Engineer: The binder covers a largely hydrophobic patch of helices and loops on an HTH cro/C1-type domain-containing protein from Eubacteriales. It is a 90-residue minibinder.

The target is MMNYAGLDKELLLERAGEFIVNARKKNGITQEGLLRLIDKGCNLNMDRNTLSLIERGRVATNWLNLMVIQHVLGFSFDDFINFVTNPDS

The starting binder is MNYTSMEKVYLLSKYGRDNIEKALKIYEEFQKTGGKSLEEFEEFIKKLGEENPDVKEDAEEALKVVEFAKELGMSLEEFRKQALMAILLQ

Predicted starting complex, target first:
């Protein structure tokens, strides 16, 4: 069950990052590899520090960054939402 | 038309962080009642605002968010998930 005291944003950030790391590893690519695929496939130059912070749960992904990561890695948005919002998963 | 989960999060986010947070804070109190439906939550919000003048404005803003979630066809659990995600993806 999600802790609702203050929305527990730290846990949400950590789970979002964890999901992205797991999805990237399932694709068999490094952070550098993901950044290159985003650049080539989406014409977007995501900063490596930004990806690293997202994966470590230090900063929230924004809409654009989530969209391009999801496009390259191919995970379902439903799976992302369920993982992030259900701490028992 | 059926909206995808991502579309629902995006549309819900247009209500702004503050109003979504007001709804989620009231949702925390609603869960203590054992209520299970978005319709029950909607009625809970109305009653809260009617009985508690200090939070009436917050309840009114929360009610707008919940009514919109109903228009999008969300269940109560879907609302919880989508609202949390809308907060995260600022």
């Amino acid at each position: 069950m999600m802790n609702y005291a203050g929305l527990d944003k730290e846990l949400l950030l950590e789970r979002a990052g964890e999901f992205i790391v797991n999805a990237r590893k399932k694709n068999g690519i490094t952070q550098e590899g993901l950044l290159r695929l985003i650049d080539k496939g989406c014409n977007l130059n995501m900063d490596r520090n930004t990806l690293s912070l997202i994966e470590r749960g230090r900063v929230a992904t924004n809409w654009l960054n989530l969209m391009v990561i999801q496009h390259v890695l191919g995970f379902s948005f439903d799976d992302f939402i369920n993982f992030v919002t259900n701490p028992d998963s | 038309m059926n909206y995808t989960s991502m579309e629902k999060v995006y549309l819900l986010s247009k209500y702004g962080r503050d109003n979504i947070e007001k709804a989620l804070k009231i949702y925390e109190e609603f869960q203590k009642t054992g209520g299970k439906s978005l319709e029950e939550f909607e009625e809970f919000i109305k009653k809260l605002g009617e009985e508690n003048p200090d939070v009436k404005e917050d309840a009114e803003e929360a009610l707008k968010v919940v009514e919109f979630a109903k228009e999008l066809g969300m269940s109560l659990e879907e609302f919880r998930k989508q609202a949390l995600m809308a907060i995260l993806l600022q």

How do they meet?

Analyst: Binder helix 1 lies against target W63 and F77, helix 2 reaches target L7 and K9, and helix 5 covers target L12, L13 and the stretch from F80 to T85. All structures and binding outcomes here are computed, not measured. Each candidate is built from and compared with the incumbent, the best design so far.

Engineer: What about S to I at position 5 and Q to M at position 31?

Analyst: That candidate ranks worse. Binder S5 hydrogen-bonds to target D78, whereas isoleucine only rests against D78 and I81. Position 31 stays off the target. Putting a nonpolar group beside a carboxylate may be the cost, though neither replacement is isolated.

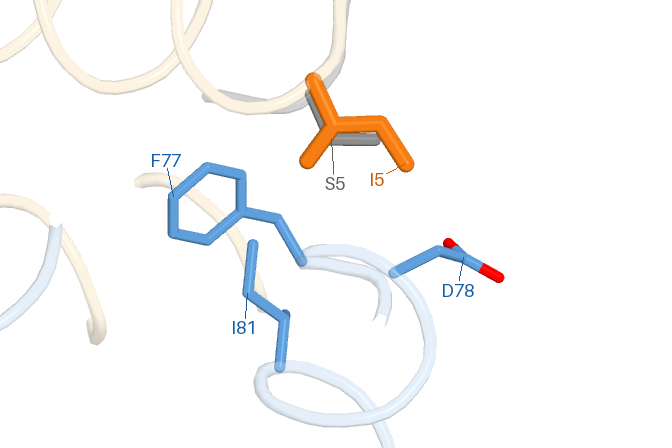
S to I at position 5 near target F77, D78 and I81, with the old side chain gray, the new one orange and target residues blue. Throughout, dashed lines are the polar contacts of just the one model drawn; some don't hold up in repeat predictions, and the text doesn't count them.

Engineer: And Y to H at position 10, E to T at position 21 and L to V at position 88?

Analyst: The modelled interface deteriorates. Binder H10 adds a hydrogen bond to target W63, but binder L89 loses its hold on that residue. Threonine cannot keep the salt bridge from binder E21 to target K9, and the shorter valine reaches target L12 but no longer L13.

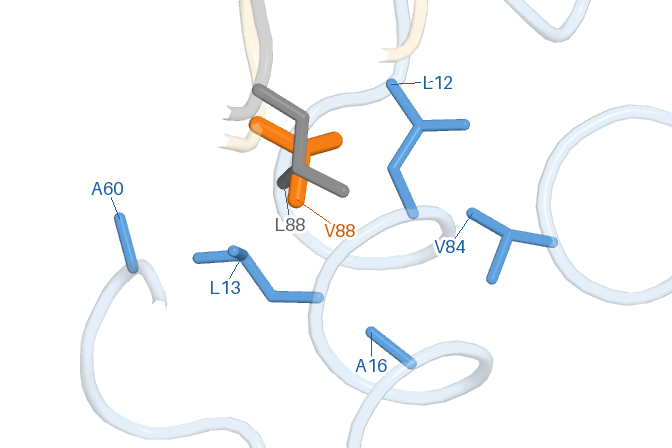
L to V at position 88, with target L12, L13, A16, A60 and V84.

Engineer: Suppose we take S to G at position 5 and E to D at position 21.

Analyst: The pair is predicted to impair binding. Glycine has no hydroxyl for target D78. Aspartate keeps the charge but loses both target L7 and K9, presumably because it is one carbon shorter.

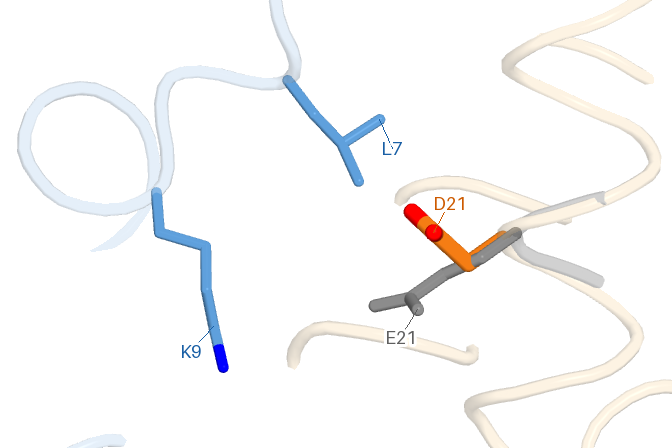
E to D at position 21, with target L7 and K9.

Engineer: How about R to H at position 17 with E to A at position 21?

Analyst: These are predicted to be tolerated, ranking about level, so the starting design remains the incumbent. Alanine gives up the salt bridge to target K9 and touches target Y4 instead. Histidine, however, removes the arginine's positive charge from beside K9, and that relief may offset the loss.

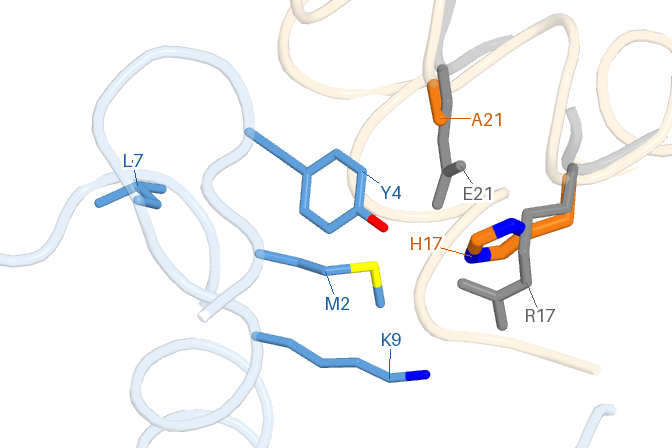
E to A at position 21 and R to H at position 17, with target M2, Y4, L7 and K9.

Engineer: What happens with E to S at position 28 and Q to I at position 31?

Analyst: The modelled interface improves, and this becomes the incumbent. Binder E28 only grazes the target, while serine sits against target Y4 and hydrogen-bonds to the backbone of A5. Binder L24 and K25 also gain contacts there, suggesting that a small side chain lets helix 2 settle against the loop. Binder I31 has no lasting contact here, and its share is unknown.

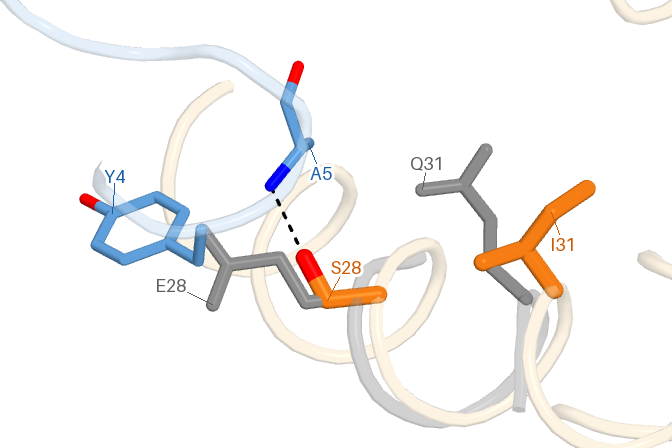
E to S at position 28 and Q to I at position 31, with target Y4 and A5.

Engineer: Consider M to S at position 1, I to V at position 87 and L to I at position 88.

Analyst: Together they are predicted to stabilize the complex, and all are carried forward. Binder V87 keeps target L7 and adds K9, I88 retains target L12 and L13, and binder L84 gains L12. Position 1 stays clear of the target. The reshaped helix 5 may fit this hydrophobic surface more closely.

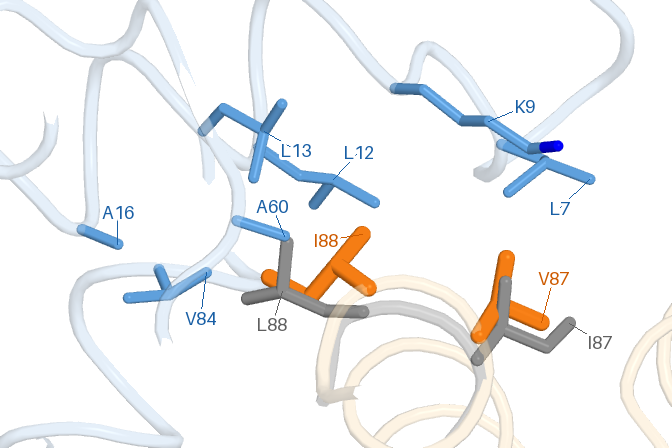
L to I at position 88 and I to V at position 87, with target residues including L7, K9, L12 and L13.

Engineer: What of M to F at position 6 and E to Y at position 21?

Analyst: They are predicted to be damaging. Phenylalanine keeps target W63 and F77 but trades I81 for M67. Tyrosine still meets target L7 but cannot form the salt bridge to K9, this time with binder R17 still nearby.

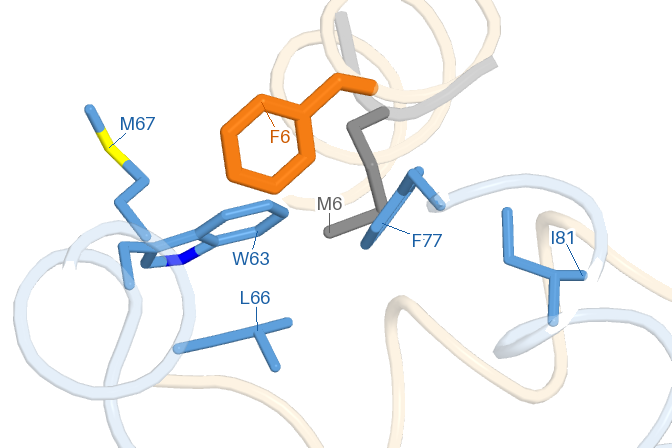
M to F at position 6, with target W63, L66, M67, F77 and I81.

Engineer: And Y to M at position 10, M to K at position 85 and I to P at position 88?

Analyst: This ranks far worse, and the prediction cannot place the binder reliably, so new contacts are unknown. Chemically, the changes remove a ring from beside target W63, bring a charge to hydrophobic target F80, I81 and V84, and put a helix-breaking proline in helix 5. Any could contribute.

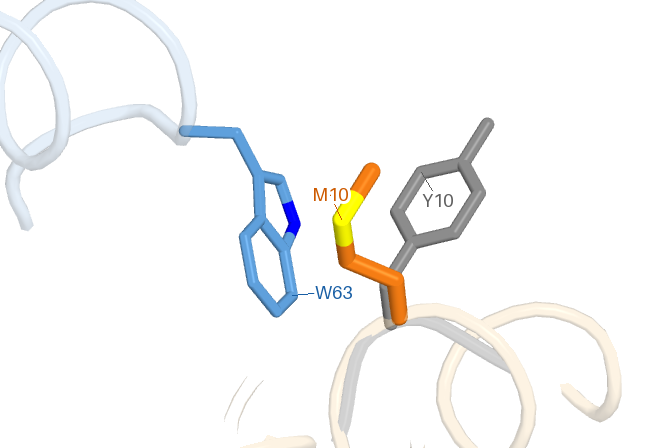
Y to M at position 10 beside target W63, with the variant laid onto the earlier design's pose.

Engineer: Take Y to W at position 10, R to F at position 17, E to Q at position 77 and I to L at position 88.

Analyst: The set is predicted to destabilize the complex. Binder W10 still meets target W63, L88 keeps target L12 and L13, and F17 and Q77 offer little. The visible losses lie elsewhere: binder E21's salt bridge, binder R80's hydrogen bond to target N86, and binder L84's contact with target L12, which arrived alongside I88.

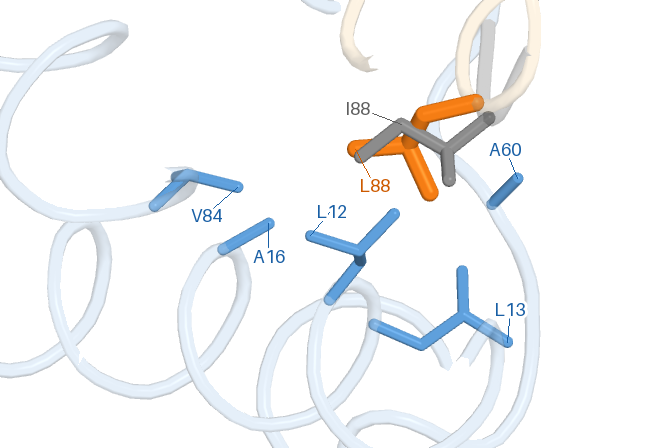
I to L at position 88, with target L12, L13, A16, A60 and V84.

Engineer: How do E to D at position 77, R to M at position 80, L to K at position 84 and I to M at position 88 fare?

Analyst: The modelled interface deteriorates sharply. Binder M80 cannot make arginine's hydrogen bonds to target N86 and the T85 backbone. Binder K84 loses target L12 and brings charge to a nonpolar spot, while D77 makes no contact. Binder M88 reaches further, to target A16 and F80, without rescuing the candidate.

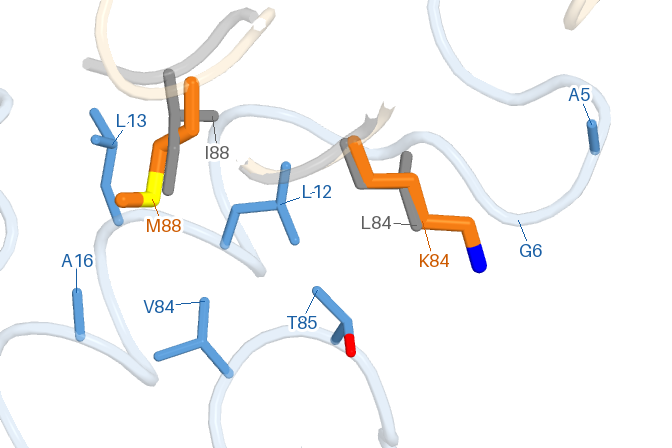
I to M at position 88 and L to K at position 84, with target residues including G6, L12, L13, A16 and T85.

Engineer: What about K to R at position 81 and I to F at position 88?

Analyst: They are predicted to impair binding severely. Binder R81 keeps the hydrogen bond to target N82 but loses T85. Phenylalanine extends to target A16 and A60, while binder E21 shifts from target L7 and K9 to Y4. The bulky ring may be nudging the binder out of position.

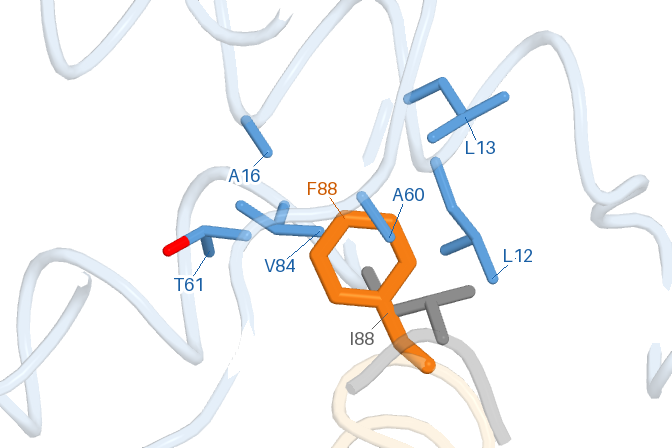
I to F at position 88, with target L12, L13, A16, A60, T61 and V84.

Engineer: Suppose Y to L at position 10, E to L at position 21, S to T at position 28 and M to V at position 85.

Analyst: That ranks worse. Binder L10 keeps target W63, but L21 forfeits the salt bridge and T28 loses the hydrogen bond to target A5. Binder V85 touches only target I81, where methionine also reaches F80, V84 and T85. The cost cannot be assigned to one replacement.

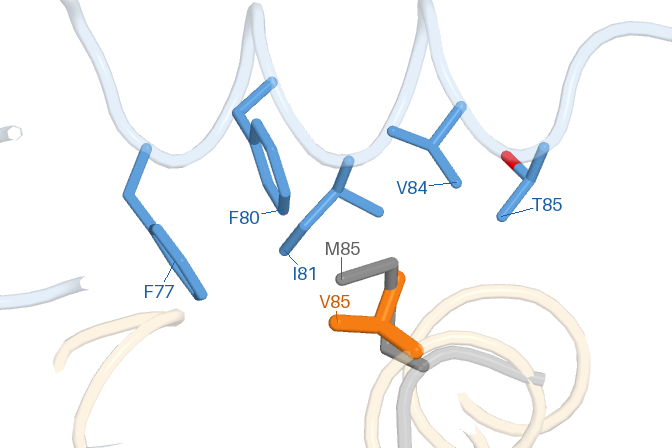
M to V at position 85, with target F77, F80, I81, V84 and T85.

Engineer: And E to A at position 21 with L to I at position 24?

Analyst: This combination is predicted to be damaging. Binder A21 leaves the target altogether, I24 gives up leucine's contact with target Y4, and binder L84 loses target L7. Unlike the earlier alanine candidate, this one keeps binder R17, which may help explain the difference.

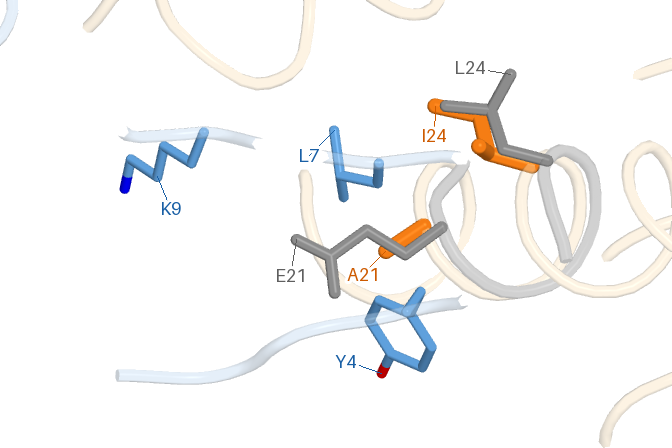
L to I at position 24 and E to A at position 21, with target Y4, L7 and K9.

Engineer: Consider S to Y at position 5, M to V at position 85, I to V at position 88 and Q to N at position 90.

Analyst: They are predicted to destabilize the complex greatly, leaving no trustworthy binding arrangement. Tyrosine may crowd target D78, both valines offer less hydrophobic surface, and asparagine may fall short of the target A60 backbone that binder Q90 bonds to. These remain guesses.

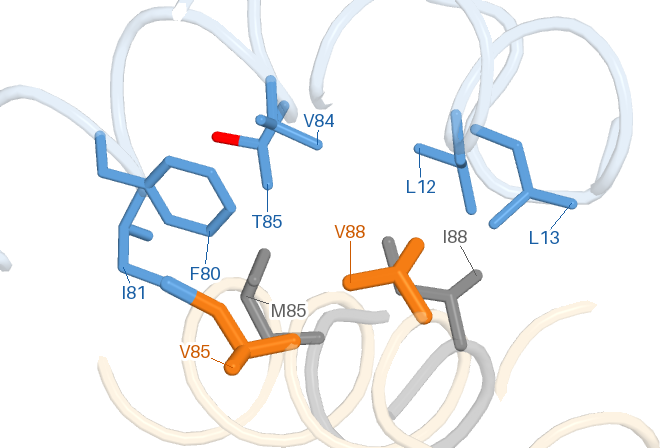
I to V at position 88 and M to V at position 85, with target L12, L13, F80, I81, V84 and T85.

Engineer: What of E to A at position 29, K to E at position 32, Q to H at position 82 and M to V at position 85?

Analyst: The set is predicted to be advantageous and becomes the incumbent. Binder H82 joins V85 against target I81, perhaps compensating for valine's short reach, and binder M6 and V9 gain target Q70 and F77 respectively. Positions 29 and 32 make no stable contact here, and binder R80 loses its hydrogen bonds, so the contacts explain the gain only partly.

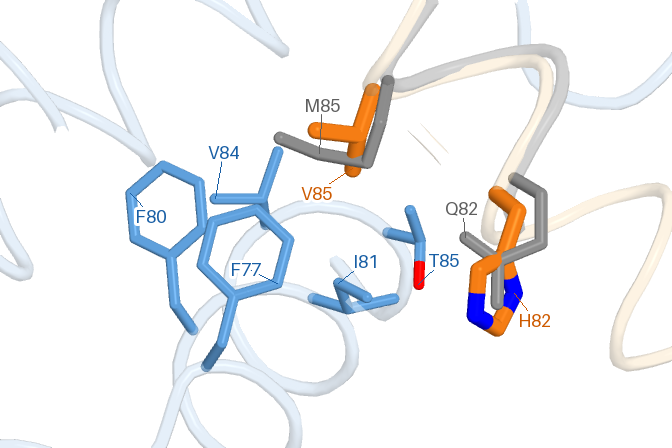
M to V at position 85 and Q to H at position 82, with target F77, F80, I81, V84 and T85.

Engineer: And N to A at position 19 with K to R at position 70?

Analyst: This ranks better and is kept. Neither position touches the target, although binder S28 gains a hydrogen bond to the target Y4 backbone. Alanine may steady helix 2, but direct contacts do not explain the result.

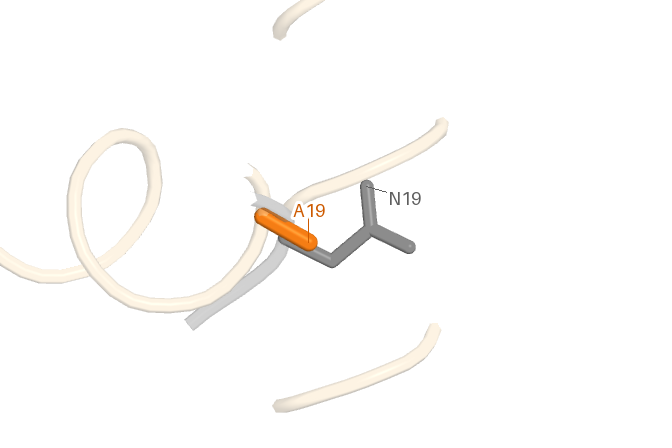
N to A at position 19, with no target residue close enough to be drawn.

Engineer: Which design comes out best overall?

Analyst: That last candidate, which ranks far better than the start and has a confidently predicted interface.

Its sequence is SNYTSMEKVYLLSKYGRDAIEKALKIYSAFIETGGKSLEEFEEFIKKLGEENPDVKEDAEEALKVVEFARELGMSLEEFRKHALVAVILQ

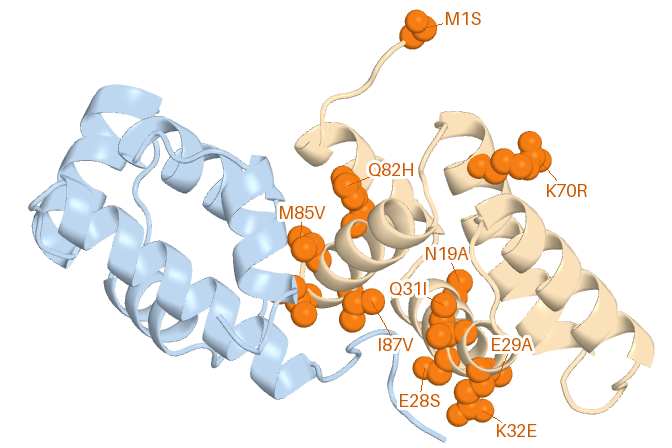
The whole final complex, with the target pale blue, the binder pale orange and side chains that differ from the start as orange spheres.

Engineer: So what does this target want from a binder?

Analyst: The predictions favor a hydrophobic helix 5, with binder L84 and I88 against target L12, I88 also meeting L13, and V87 beside target K9. Valine at position 85 does well in a set that includes binder H82, both touching target I81. Binder M6, V9, Y10 and L89 cover the region around target W63 and F77.

Around these, the favored polar partners are binder S5 for target D78, K81 for target N82, a small S28 for the backbone near target Y4, and E21 for target K9, at least while binder R17 is present.

The predictions lean against bulk, valine or proline at position 88, lysine at 84 or 85, and replacing serine at 5. Since every candidate combines replacements, these preferences are inferred, and extra contacts alone do not guarantee better predicted binding.